The surface this nanobody covers on an SH3 domain-containing protein from Streblomastix strix combines strands bearing exposed isoleucines, loops rich in small and charged residues, and the tip of the N terminus.

Target sequence: MSISSEYFEAIADYRGVKGDANYIAVMKGDVVRLIKKDKEWLTVQKDGDIGKVPKGILIQKENKISSEDIIGYN

Starting nanobody: EVQLVESGGGLVQPGGSLTLSCAASGFTVSSSVMAWYRQAPGKKRELVAAILMGDSTYYMDSVKGRFTISRDNAKNSVYLQMNSLRAEDTAVYYCARSGYGEDTRESWGQGTLVTVSS

Every structure and every effect on binding here is a computational prediction, not a measurement. Numbering is sequential along each chain and follows no antibody scheme. Mutated residues always belong to the binder, and the residues they touch to the target. Each variant is built on the reference, the best design so far, and compared with it.

We begin with M53I in CDR2, where methionine rests against target Ala21 and Asn22 and its backbone hydrogen-bonds to Asn22. Our calculations indicate that the mutation disfavors complex formation. No reliable pose emerges to explain why, and the starting design remains the reference.

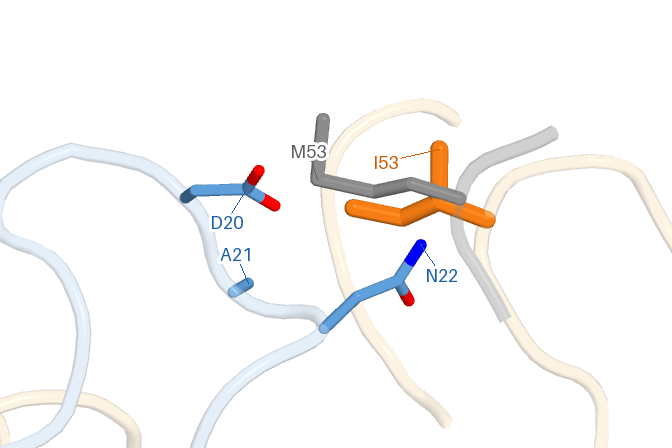
M53I beside target Asp20, Ala21 and Asn22, with the old side chain gray, the new one orange and the target blue. Each close-up shows one of several predicted models, with close polar atoms joined by dashes; the discussion ignores those that don't recur across predictions.

E102Y and E106P remove acids from CDR3. Glu102 forms a salt bridge with target Arg15, while Glu106 hydrogen-bonds to the Gly48 backbone and lies near Asp49. The pair appears beneficial to predicted binding and becomes the reference. Tyr102 lies against Arg15 and Ala25, and Pro106 against Gly48. Relief of charge repulsion with Asp49 and the new aromatic packing may both contribute.

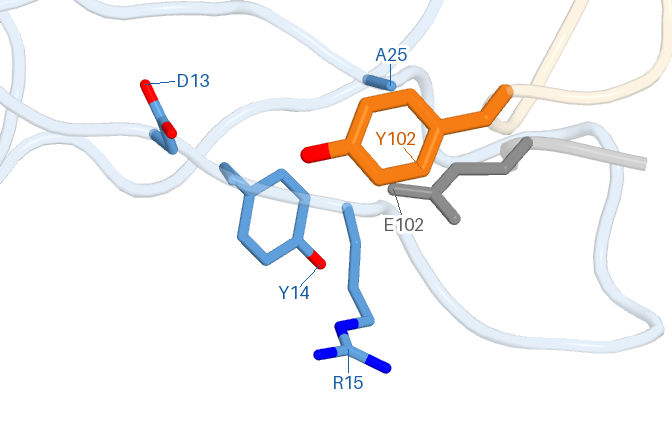
E102Y with target Asp13, Tyr14, Arg15 and Ala25.

S98M replaces a CDR3 serine that hydrogen-bonds to the backbone of target Ile50. Placed in the reference, it shifts modelled binding very unfavorably. The binder cannot be placed with confidence; methionine lacks the hydroxyl and may be too long for this site.

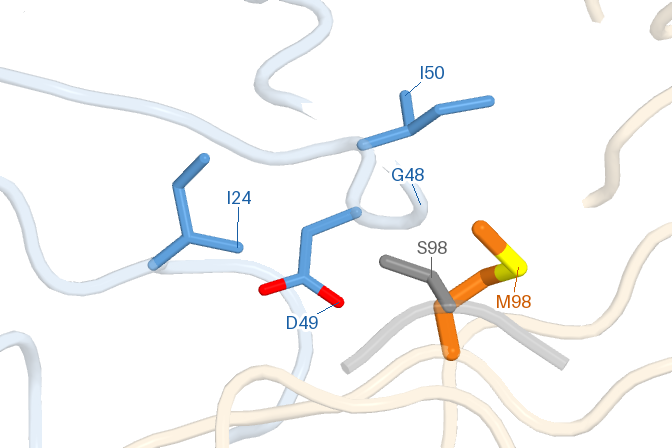
S98M with target Ile24, Gly48, Asp49 and Ile50.

Y59R alters a CDR2 residue whose backbone pairs with that of target Met1 and Ile3. The calculations find it roughly neutral toward complex formation, and it is not kept. Arg59 makes the same hydrogen bonds, which presumably depend little on the side chain.

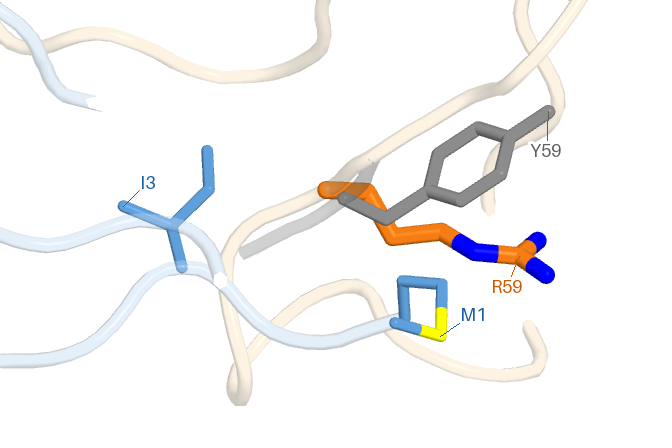
Y59R with target Met1 and Ile3.

G99R and P106Y enlarge CDR3 where the Gly99 backbone bonds to target Asp49 and Pro106 touches Gly48. Together they appear highly detrimental to predicted binding. Arg99 gains a salt bridge with Asp49, but Tyr106 only grazes the target, and binder Tyr37 and Trp108 lose their hold on target Asp47 and Gly48. The added bulk may pry the framework away from this loop.

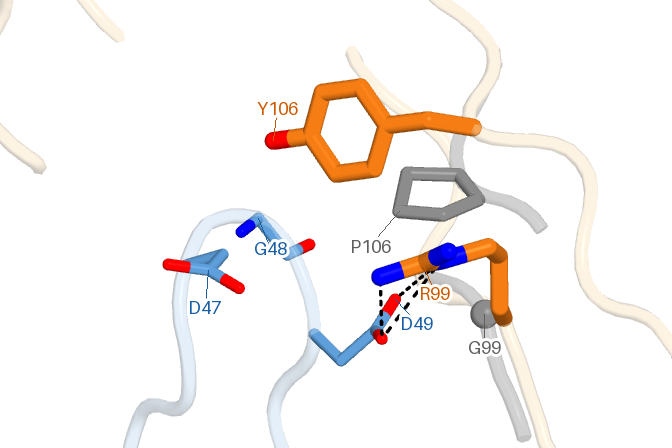
G99R and P106Y with target Asp47, Gly48 and Asp49.

Y59F and G99H both change residues that bond through their backbones, Tyr59 to target Met1 and Ile3, and Gly99 to Asp49. They shift computed binding sharply downward, leaving no dependable pose. Since position 59 tolerates arginine, the histidine is the likelier cause, though it is not tested alone.

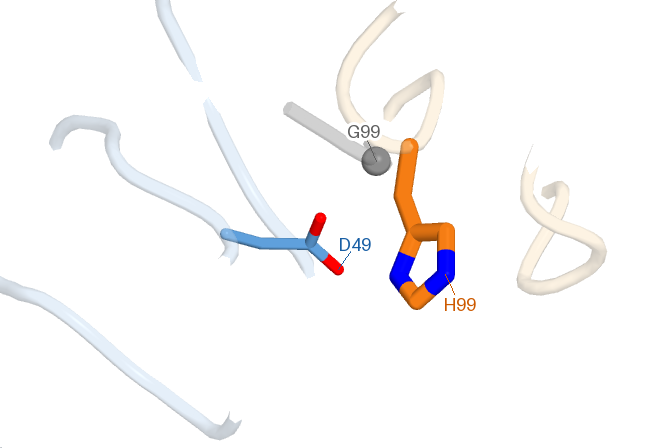
G99H with target Asp49.

Y58G removes a CDR2 ring that spans target Met1, Ile35, Lys36 and Thr43. Our calculations indicate that this disfavors complex formation. Gly58 hardly reaches the target, and new contacts elsewhere apparently cannot replace the broad packing face of tyrosine.

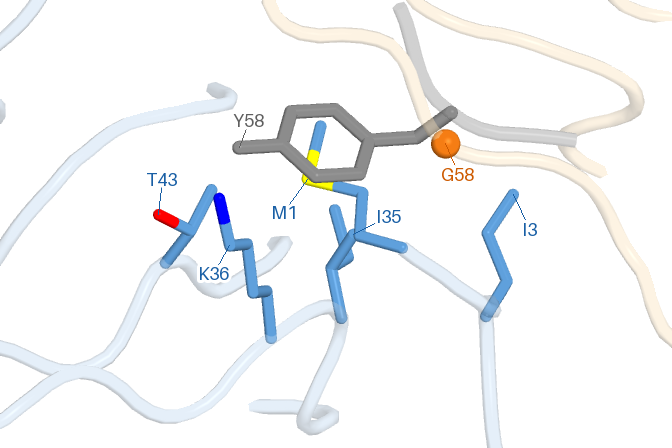
Y58G with target Met1, Ile3, Ile35, Lys36 and Thr43.

V33N and L52N put amides where CDR1 Val33 touches target Ala21 and Ile50, and CDR2 Leu52 touches Asn22. The pair appears very harmful to modelled binding. The pose is uncertain, but burying polar groups without hydrogen-bond partners would be a plausible cost.

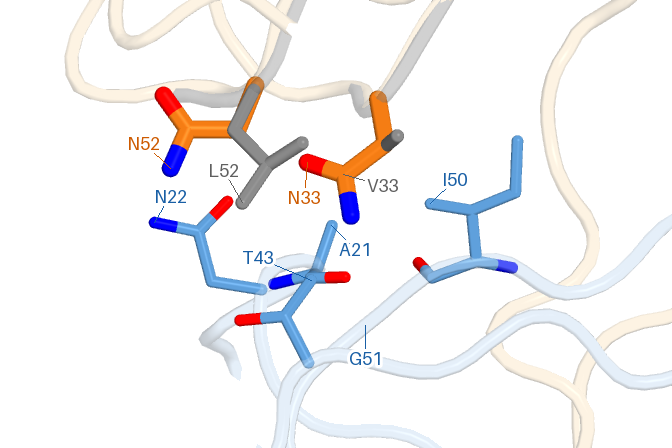
V33N and L52N laid onto the reference pose, with target Ala21, Asn22, Thr43 and Ile50.

S32G and G99F change a CDR1 serine that skims target Ala21 and the glycine bonded to Asp49. Placed in the reference, they greatly weaken predicted binding, and no clear pose results. Crowding by phenylalanine would fit the other Gly99 variants, although a looser CDR1 could also matter.

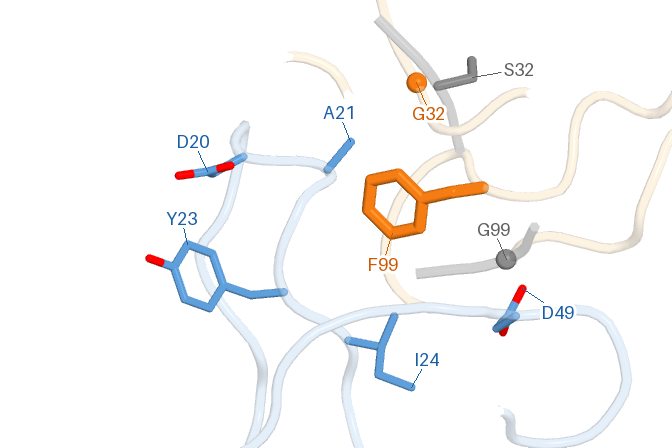
G99F and S32G with target Asp20, Ala21, Tyr23, Ile24 and Asp49.

Y58W enlarges the ring lying across target Met1, Ile35, Lys36 and Thr43, while G99R again replaces the glycine at Asp49. By our calculations, the pair strongly disfavors complex formation. The binder shifts, with Trp58 against Arg33 and Ile35, and Arg99 keeping the backbone bond but forming no salt bridge. Either larger side chain might force the move.

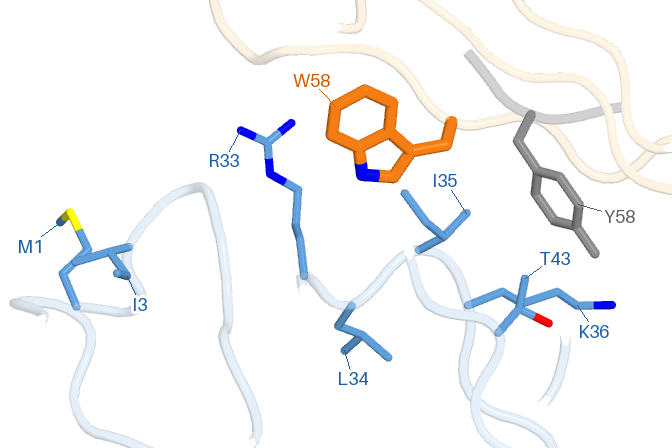
Y58W with target Met1, Arg33, Ile35, Lys36 and Thr43.

S98Y and G99R replace the neighbors that hydrogen-bond to target Ile50 and Asp49. They appear severely detrimental to computed binding. There is no trustworthy pose to inspect, but the result again suggests that this stretch of CDR3 has little spare room.

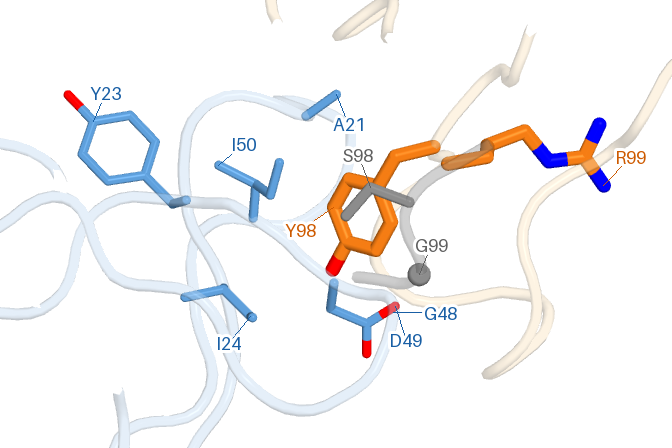
S98Y and G99R with target Tyr23, Ile24, Gly48, Asp49 and Ile50.

S31T adds a methyl group to a CDR1 residue that just brushes target Ala21. It leaves predicted binding about where it was and is not carried forward. Thr31 is equally peripheral, which probably explains the indifference.

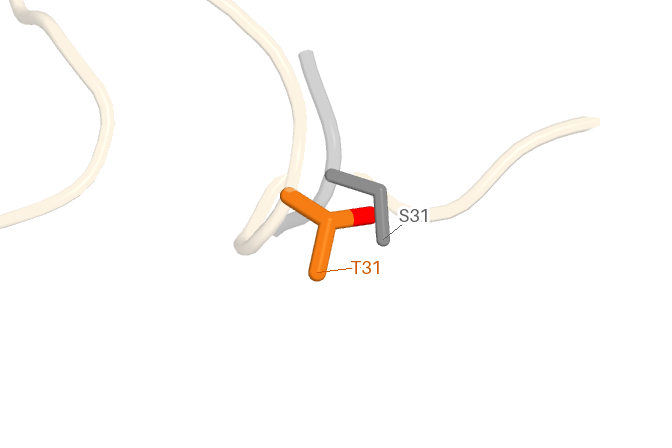
S31T, with no target residue close enough to draw.

M53P replaces the methionine that lies on target Ala21 and Asn22 and bonds to the latter through its backbone. The calculations indicate that it disfavors complex formation. Pro53 touches Asn22 but no longer Ala21, and its ring may constrain CDR2 awkwardly.

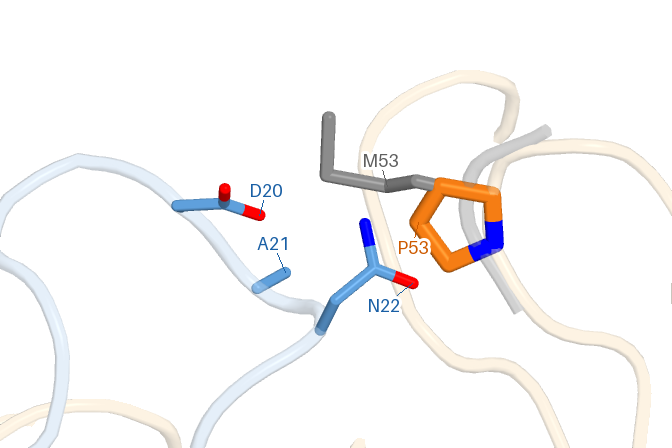
M53P with target Asp20, Ala21 and Asn22.

M53I now replaces that same methionine, at target Ala21 and Asn22, in a reference carrying Tyr102 and Pro106. Here it appears beneficial to predicted binding and becomes the new reference. Ile53 keeps both packing partners without the backbone bond, while binder Gly99 and Gly101 gain backbone pairing with target Gly48 and Tyr23. The same mutation is unfavorable in the starting design, so its value seems to depend on how CDR3 sits.

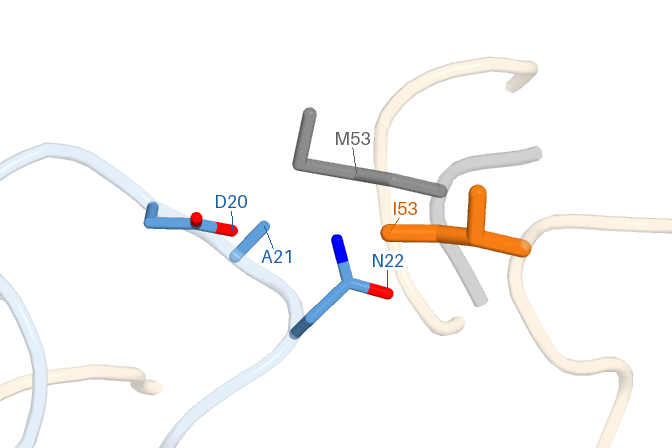
M53I with target Asp20, Ala21 and Asn22.

V33I and P106Y enlarge the residues resting on target Ile50 and Gly48. In the reference, they shift modelled binding very unfavorably. Both keep their partners, yet binder Leu47 loses target Ile3, and binder Tyr58 loses Met1 and Lys36. Extra bulk at either site may tilt the binder away from the target's N terminus.

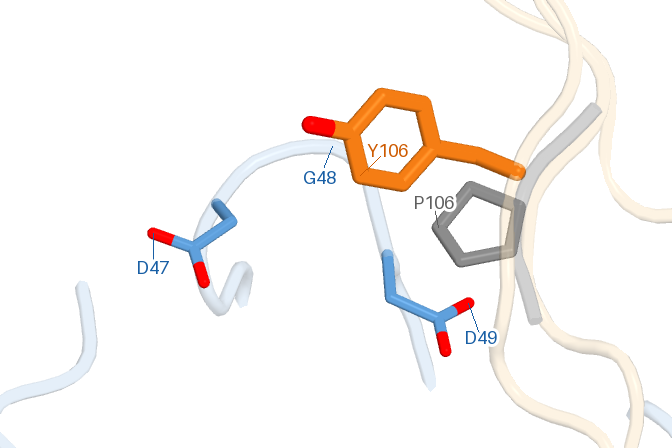
P106Y with target Asp47, Gly48 and Asp49.

Y58Q and D103Q change the tyrosine on target Met1, Ile35 and Lys36 and a CDR3 aspartate with no lasting contact. Our calculations indicate that the pair disfavors complex formation. Gln58 keeps Met1 and Ile35 but loses Lys36, and Gln103 still has no steady partner. Loss of the ring is the likely cause, in line with Y58G.

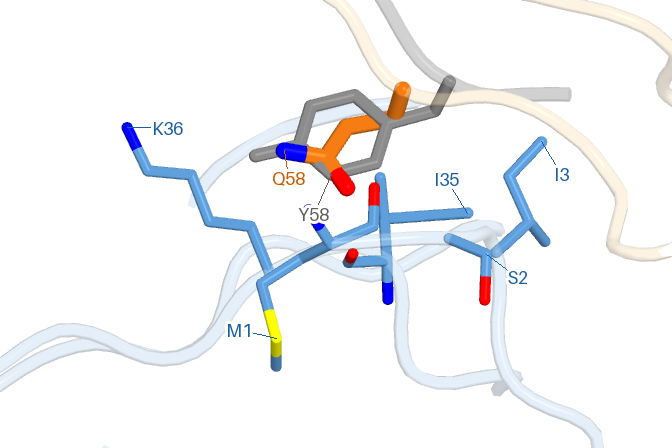
Y58Q with target Met1, Ser2, Ile3, Ile35 and Lys36.

A35Y replaces a CDR1 alanine in marginal contact with target Ile50. It appears highly detrimental to predicted binding. No convincing pose forms, perhaps because the space beside Ile50 admits a methyl group but not a ring.

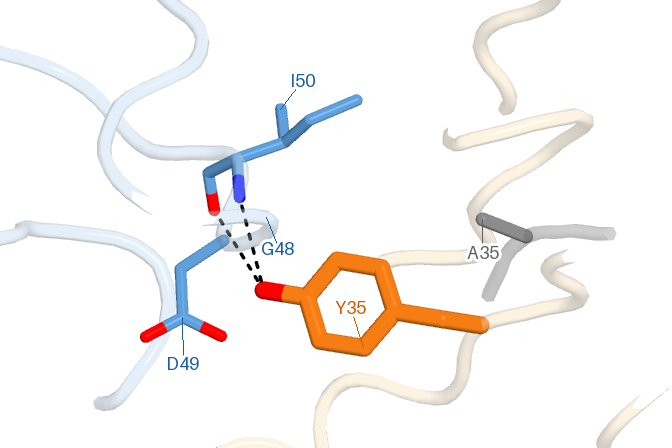
A35Y with target Gly48, Asp49 and Ile50.

G99V and Y102S alter the glycine bonded to target Gly48 and Asp49 and the tyrosine that meets Arg15 through both packing and backbone pairing. They shift computed binding steeply downward, leaving the pose unresolved. Crowding by valine and loss of aromatic packing are both plausible causes.

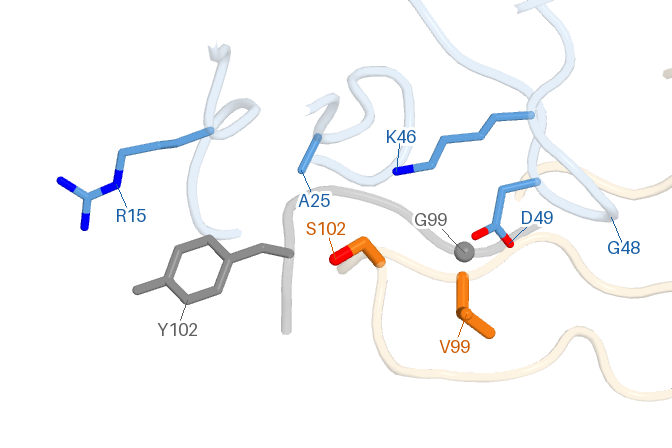
G99V and Y102S with target Arg15, Ala25, Gly48 and Asp49.

S32Y and Y59V change a CDR1 serine that now has no steady contact and the tyrosine whose backbone pairs with target Met1 and Ile3. Our calculations indicate that they favor complex formation, and both are kept. Tyr32 reaches Ala21, Val59 preserves the backbone pairing, and binder Leu52 gains target Thr43. The added packing may explain the gain, but neither mutation can be credited alone.

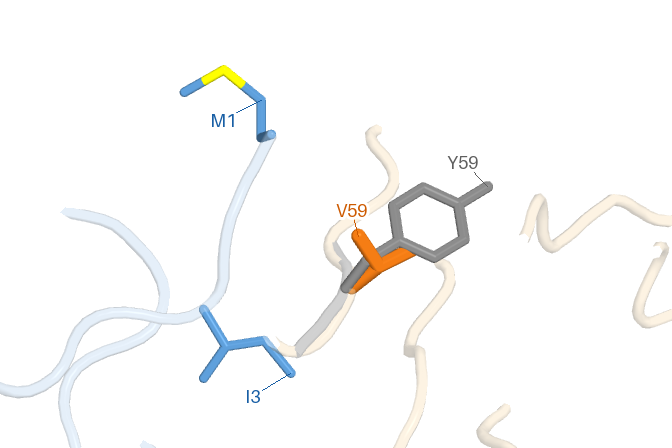
Y59V with target Met1 and Ile3.

The best design overall carries S32Y, M53I, Y59V, E102Y and E106P. Its predicted binding is far better than that of the start, and its interface is modelled with confidence.

Final sequence: EVQLVESGGGLVQPGGSLTLSCAASGFTVSSYVMAWYRQAPGKKRELVAAILIGDSTYVMDSVKGRFTISRDNAKNSVYLQMNSLRAEDTAVYYCARSGYGYDTRPSWGQGTLVTVSS

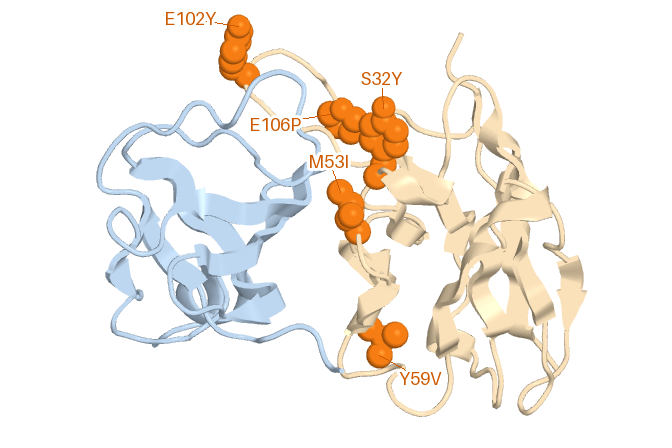
The final complex, with the target pale blue, the binder pale orange and side chains that differ from the start as orange spheres.

Against this target, the predictions favor a binder that brings its backbone close to the segment from Asp47 to Ile50. That calls for small residues at binder Ala35, Ser98 and Gly99, with compact, uncharged Pro106 nearby and framework Tyr37 and Trp108 in contact. Around this center, they favor aliphatic Val33 and Leu47 on target Ile50 and an aromatic Tyr58 across target Met1, Ile35 and Lys36. Binder Tyr102 suits target Arg15, and Tyr32 and Ile53 suit Ala21, although these tyrosines are each introduced with a second mutation and the isoleucine helps only with the altered CDR3. Binder position 59 works through its backbone and accepts varied side chains.

The predictions argue against bulk at binder positions 35 and 98 and against removing the ring at 58. On the less direct evidence of paired mutations, they also discourage replacing Gly99, placing an acid or a tyrosine at 106, and making positions 33 and 52 polar.